# Designing a minibinder for a transposase domain

How can a small helical protein cover greasy side chains while accommodating the charges around them? That is the problem posed by this site on the transposase InsH N-terminal domain-containing protein from unclassified Chitinophaga, where nonpolar helix surfaces lie among arginines, lysines and aspartates.

Target sequence: MSTSDRRIIIATVNWFNEIADANPQIRRLVRYTKAWCDYREFARVDKKMPSGLVLTILVVNNFYSHDRDDIALKETMVNMEYTLSKNFSCGRPTPEQGENLLSSYTNKDYFMKCLSDFISNAKEALKESNGVNACAHWQKNFGDRFPCHLAKNETGNNTATVGLFTGASTNRPWGLKI

Starting binder, 70 residues: MKSIPEEIIREFEEYLKRRIPSFKTPDDVFDAFLDLDFFVESDEELKKYKPEFLKYFDEIVDFFLKKFKK

The two are predicted to dock like this:
């Protein structure tokens, strides 16, 4: 890596930290999105998902703010699906704007299908009134790492999975698989 | 206020040792930076550790730049 590479790394980290410091929910949604993509790559090792930088830019550019992370995530993904269906591209924000970070990405159809499936599973989870049933739908997006053993079997508790998203209930429930 | 716990630093360093051989572009370093979020328990911990984490990240970037120098 060259001096130019150092400038790119530092600028990118500074850009994201400034955004995430202003809105911690964005950092959390990036974490959830990356966890989703890690799970999809585990399931299909021959189908690479977009880079963490691309996922970060897509979340930032399509961000939907909500007090509940499960709703914010679902609506952010809905916005992302719409945006990418119109133009499958991702512009580098810093240090030089305009580079399309998806120009050489070869798994567009797989990514868009996975995104559609994510949204469908998230919608089903949000309809559920029982925490265990809602969590089972989220687990389709995140795999066994999503801590459904902590979900409460309570009717009328459609917010039960929110705590599992934020990790407020346990030690590092999102843990890296690699 | 305490610095980042040594256990978190050690776990992240061991993770980086496994990832570094596969790095090809500066964007791979950013991806590894994002993965730190999986090593902390909460937003509160991340915010508490942020000043030390940024110092530590500069050292990681220096290490990567030396690794790829011809």
């Amino acid at each position: 890596m060259s001096t130019s590479d150092r400038r790119i790394i530092i600028a990118t980290v500074n850009w994201f930290n400034e955004i995430a410091d202003a809105n911690p929910q964005i950092r959390r949604l990036v974490r959830y999105t990356k966890a989703w993509c890690d799970y999809r790559e585990f399931a299909r090792v021959d189908k690479k998902m977009p880079s963490g930088l691309v996922l970060t830019i897509l979340v930032v550019n399509n961000f939907y703010s909500h007090d509940r992370d499960d709703i914010a995530l679902k609506e952010t993904m809905v916005n992302m699906e719409y945006t990418l269906s119109k133009n499958f591209s991702c512009g580098r924000p810093t240090p030089e704007q305009g580079e399309n970070l998806l120009s050489s990405y070869t798994n567009k159809d797989y990514f868009m299908k996975c995104l559609s499936d994510f949204i469908s599973n998230a919608k089903e989870a949000l309809k559920e009134s029982n925490g265990v049933n809602a969590c089972a739908h989220w687990q389709k997006n995140f795999g066994d790492r999503f801590p459904c053993h902590l979900a409460k079997n309570e009717t009328g508790n459609n917010t039960a999975t929110v705590g599992l998203f934020t990790g407020a209930s346990t030690n590092r429930p999102w843990g890296l698989k690699i | 206020m305490k610095s980042i716990p040594e256990e978190i630093i050690r776990e992240f360093e061991e993770y980086l040792k496994r990832r570094i051989p596969s790095f090809k572009t500066p964007d791979d370093v950013f991806d590894a930076f994002l993965d730190l979020d999986f090593f902390v328990e909460s937003d509160e911990e991340l915010k508490k550790y942020k000043p030390e984490f940024l110092k530590y990240f500069d050292e990681i970037v220096d290490f990567f730049l030396k690794k790829f120098k011809k």

All structures and binding outcomes here are computational estimates, and none has been measured. Each mutant is built from and compared with the baseline, the best design so far. Mutations always refer to the binder.

## 1. What do F30→M and L65→F do together?

Result: Predicted affinity falls. On binder helix 2, the F30 ring lies against target T12, V13, F16, L53 and T56. Methionine keeps T12 and L53 but trades the rest for I8 and I9. On helix 3, F65 retains leucine's contact with target M1 but loses R6. Poorer filling of the nonpolar patch is plausible, though either mutation could be responsible.

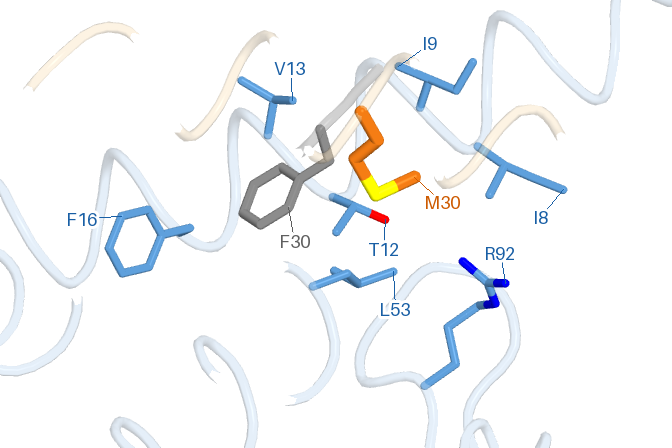
F30→M near target T12, V13, F16 and L53, with the old side chain gray, the new one orange and target residues blue. Here and below, any dashes link polar atoms that lie close in one sampled model; the text counts only contacts that most of the models share.

## 2. How does the binder respond to D37→Q, V61→D and L65→Q?

Result: Predicted affinity falls sharply, and no reliable complex emerges. Glutamine cannot preserve D37's salt bridge to target R27. The other mutations put polar groups where helix 3 meets target I9, M1 and R6. Burying aspartate beside I9 could be especially costly, but its effect is not isolated.

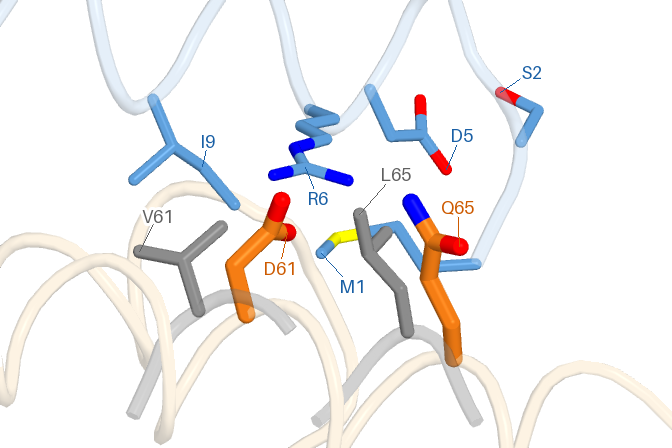
L65→Q and V61→D near target M1, R6 and I9.

## 3. What happens with K50→R?

Result: Predicted affinity falls. Arginine keeps this helix 3 position's salt bridge to target D21 and adds contact with N17, but approaches the positive R27. Binder F30 also loses target F16 and T56. In this setting, repulsion and looser packing may outweigh the gains.

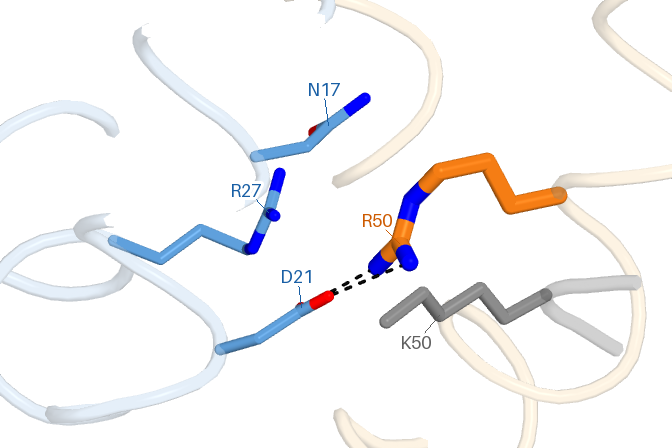
K50→R with target N17, D21 and R27.

## 4. What follows from F30→Y, F33→M and F39→M?

Result: A large fall in predicted affinity leaves the binding arrangement uncertain. In the baseline, F30 covers the nonpolar patch, F33 meets target V13 and N17, and F39 meets L176. Adding a hydroxyl to one ring and replacing the others with flexible chains may spoil helix 2's fit.

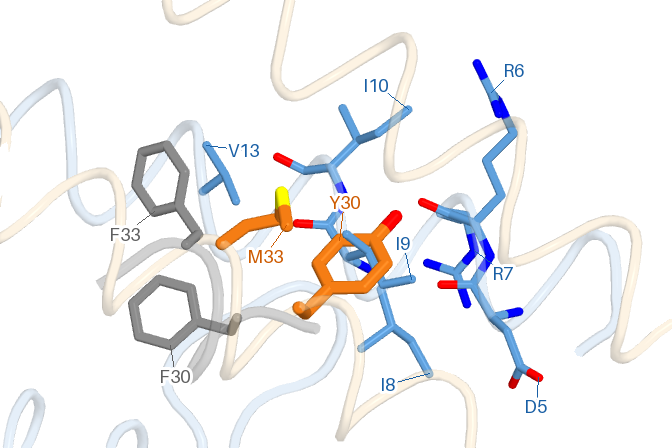
F30→Y and F33→M, laid onto the earlier design's pose, near target I9 and V13.

## 5. How do F30→E, D35→E and L46→N fare?

Result: Predicted affinity falls, with no dependable placement of the binder. E30 puts a charge where a ring covered nonpolar residues, a likely penalty. E35 lengthens the side chain that paired with target K34, while N46 replaces a loop leucine that rested against R27. Their separate effects are unknown.

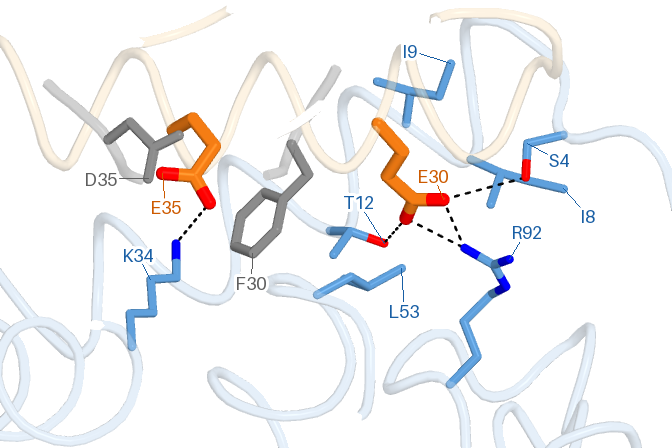
F30→E and D35→E near target T12, K34 and L53.

## 6. What is the effect of D43→N?

Result: Predicted affinity rises, and this mutant becomes the baseline. The loop residue gives up its salt bridge to target R28 without finding a steady partner. The binder shifts: its F12 and Y15 reach target W174, and its F33 reaches F16. Removing the charge may allow a better overall fit.

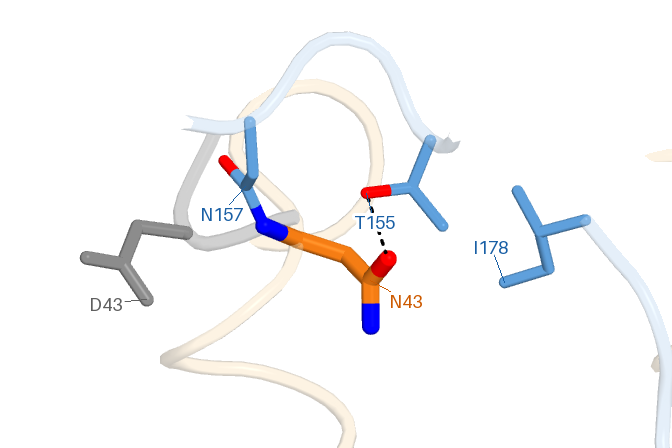
D43→N, with the old binder laid onto the new pose, near target T155, N157 and I178.

## 7. What does E14→Q do?

Result: Predicted affinity is essentially unchanged, so the baseline stays. Neither side chain at this helix 1 position touches the target consistently, which probably explains why the charge matters little.

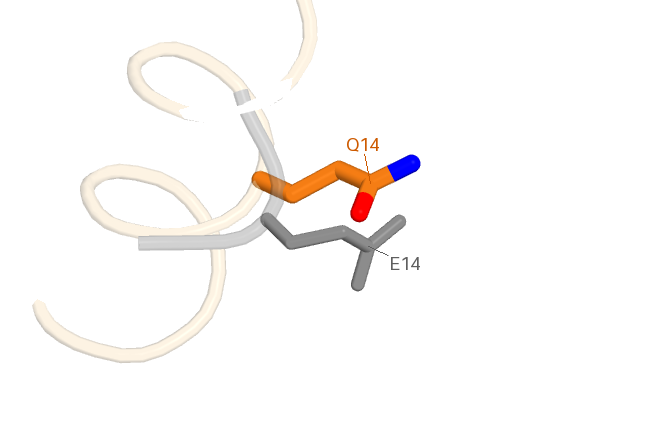
E14→Q, with no target residue close enough to be drawn.

## 8. What comes of E45→Q, V61→A and L65→Q?

Result: Predicted affinity holds about level, and the mutations are not kept. Loop position 45 loses only a glancing contact with target I178. A61, like valine, grazes R6 and I9, while Q65 keeps R6 and adds S2. Glutamine at 65 is tolerated here, suggesting that its companions mattered more in mutant 2, although the baseline differs.

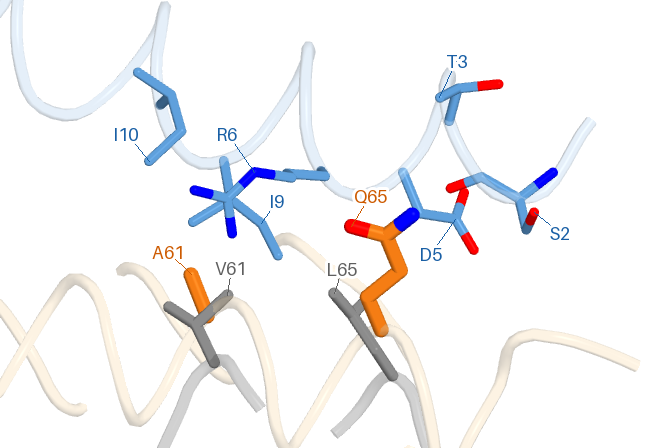
L65→Q and V61→A near target S2, R6 and I9.

## 9. How does the binder handle F30→Y, F39→W and E41→N?

Result: Predicted affinity falls steeply, and the complex cannot be modelled with confidence. Tyrosine brings a hydroxyl to the nonpolar patch, tryptophan enlarges a ring lying against target R172, P173 and W174, and N41 forfeits a salt bridge to R27. Both mutants containing Y30 suffer heavily, making it a suspect, but it is never tested alone.

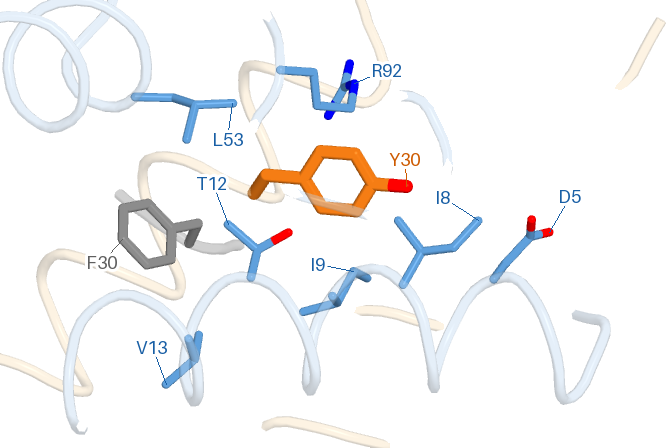
F30→Y near target T12, V13 and L53.

## 10. What happens with S42→N?

Result: Predicted affinity stays about the same, as does the baseline. At the end of helix 2, serine brushes target R31 and S169, and asparagine brushes R31 and A168. Such light contact apparently accommodates either polar residue.

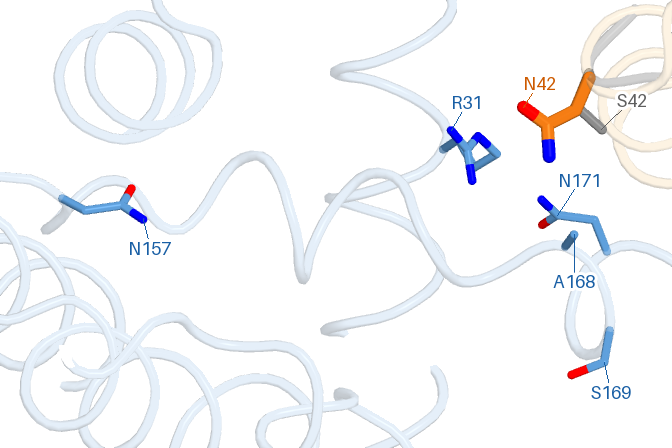
S42→N near target R31, A168 and S169.

## 11. What do F38→T and E45→Q do together?

Result: Predicted affinity hardly moves, and neither mutation is adopted. Threonine keeps target R31 but loses the ring's contacts with R27 and V30, while Q45 again has no steady partner. Binder L34 now reaches V30 and binder E11 rests against R172, which may compensate.

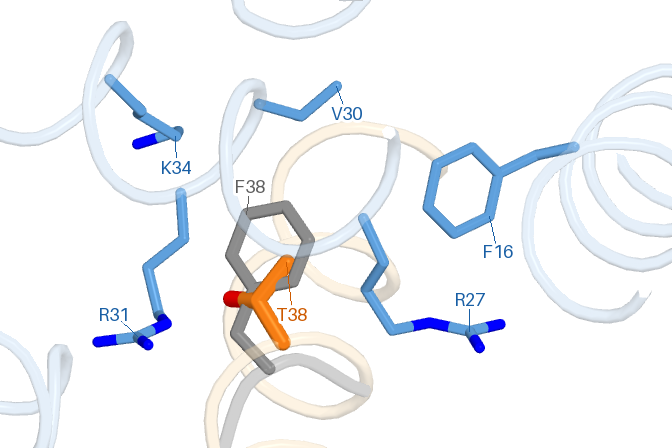
F38→T near target R27, V30 and R31.

## 12. What is the effect of F39→Y?

Result: There is no clear change in predicted affinity, so F39 stays. Tyrosine retains target R172 and W174, loses P173 and hydrogen-bonds to R172. This loop seems to accept a hydroxyl without rewarding it.

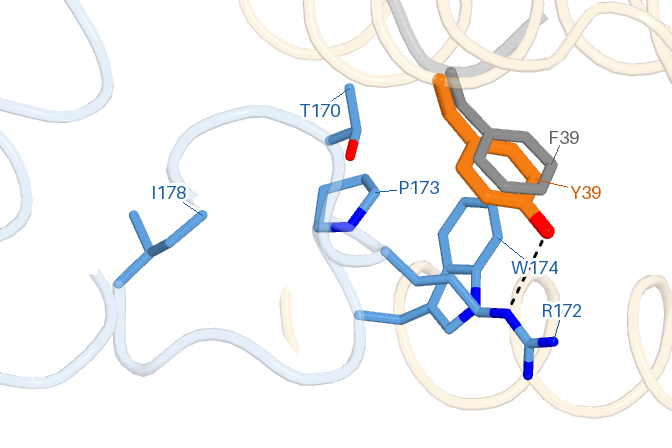
F39→Y with target R172, P173 and W174.

## 13. How do E44→P and L65→V fare?

Result: Predicted affinity rises, and both mutations join N43 in the baseline. Loop position 44 has no steady target contact before or after, and valine meets target R6 as leucine did. The contacts do not explain the gain. Proline might stiffen the loop, but neither mutation is isolated.

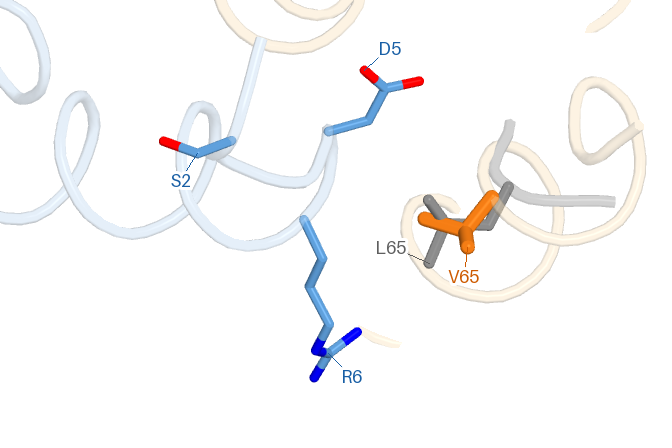
L65→V near target S2, D5 and R6.

## 14. What does P26→D do?

Result: Predicted affinity falls. Near the start of helix 2, proline nestles against target D5, I8 and I9, whereas aspartate keeps only I9. Neighboring binder D27 gains a hydrogen bond to target S51 but loses its salt bridge to R92. A negative charge probably fits poorly beside isoleucines and another aspartate.

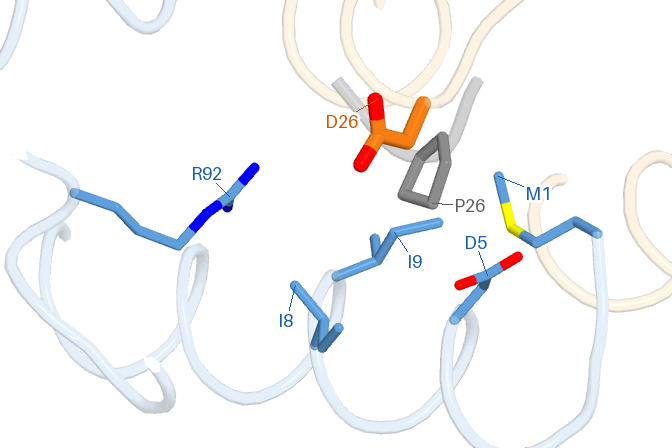
P26→D near target D5, I8, I9 and R92.

## 15. What follows from D27→E, K50→R and K67→M?

Result: Predicted affinity rises, and all three mutations are kept. E27 preserves contact with target L53 and the salt bridge to R92. Position 67 remains without a steady partner. In this baseline, K50 already sits near target R27 and lacks its D21 bridge. Arginine restores that bridge and hydrogen-bonds to N17. This may explain the contrast with mutant 3, though R50 cannot be credited alone.

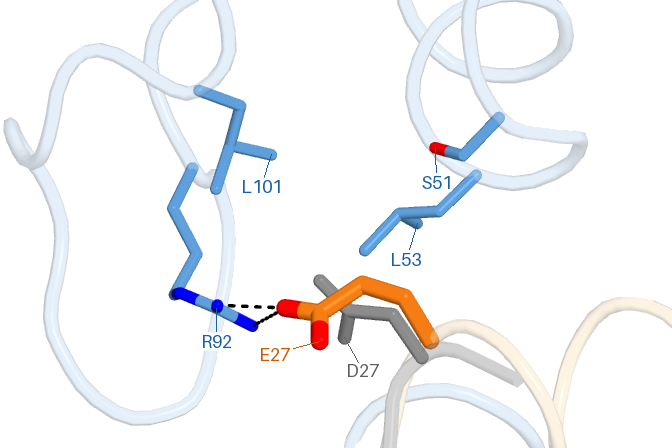
D27→E near target S51, L53 and R92.

## What the target wants

The best design carries D27→E, D43→N, E44→P, K50→R, L65→V and K67→M. Its modelled interface is confident, and its predicted affinity is far above the starting binder's.

Final binder: MKSIPEEIIREFEEYLKRRIPSFKTPEDVFDAFLDLDFFVESNPELKKYRPEFLKYFDEIVDFFVKMFKK

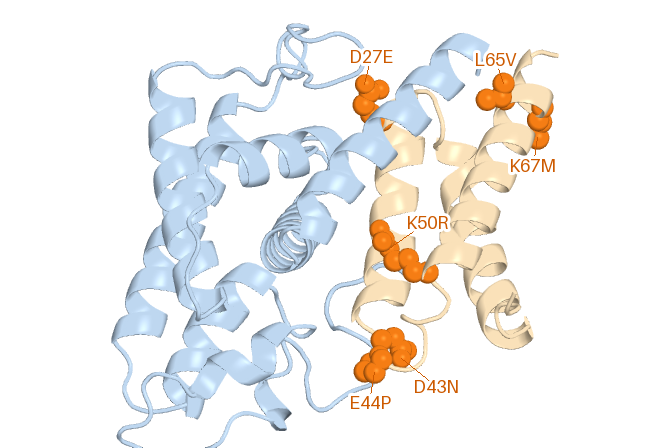
The final complex, with the target pale blue, the binder pale orange and side chains that differ from the start as orange spheres.

The predictions favor a nonpolar face on binder helix 2: P26 against target I8 and I9, and F30, F33 and L34 over the patch formed by V13, F16 and L53. Binder Y15 and F39 meet the target's C-terminal loop, while V61 and V65 meet its N-terminal helix, where modest side chains suffice.

Around this core, the models favor complementary charges: binder E27 with target R92, D31 and D35 with K34, D37 with R27, and, depending on context, R50 with D21. Position 43 does better as neutral asparagine, even at the cost of a salt bridge.

The predictions argue against aspartate at 26 and, less directly, at 61. They also discourage replacing F30, since every mutant that does so loses predicted affinity, although each carries other mutations too.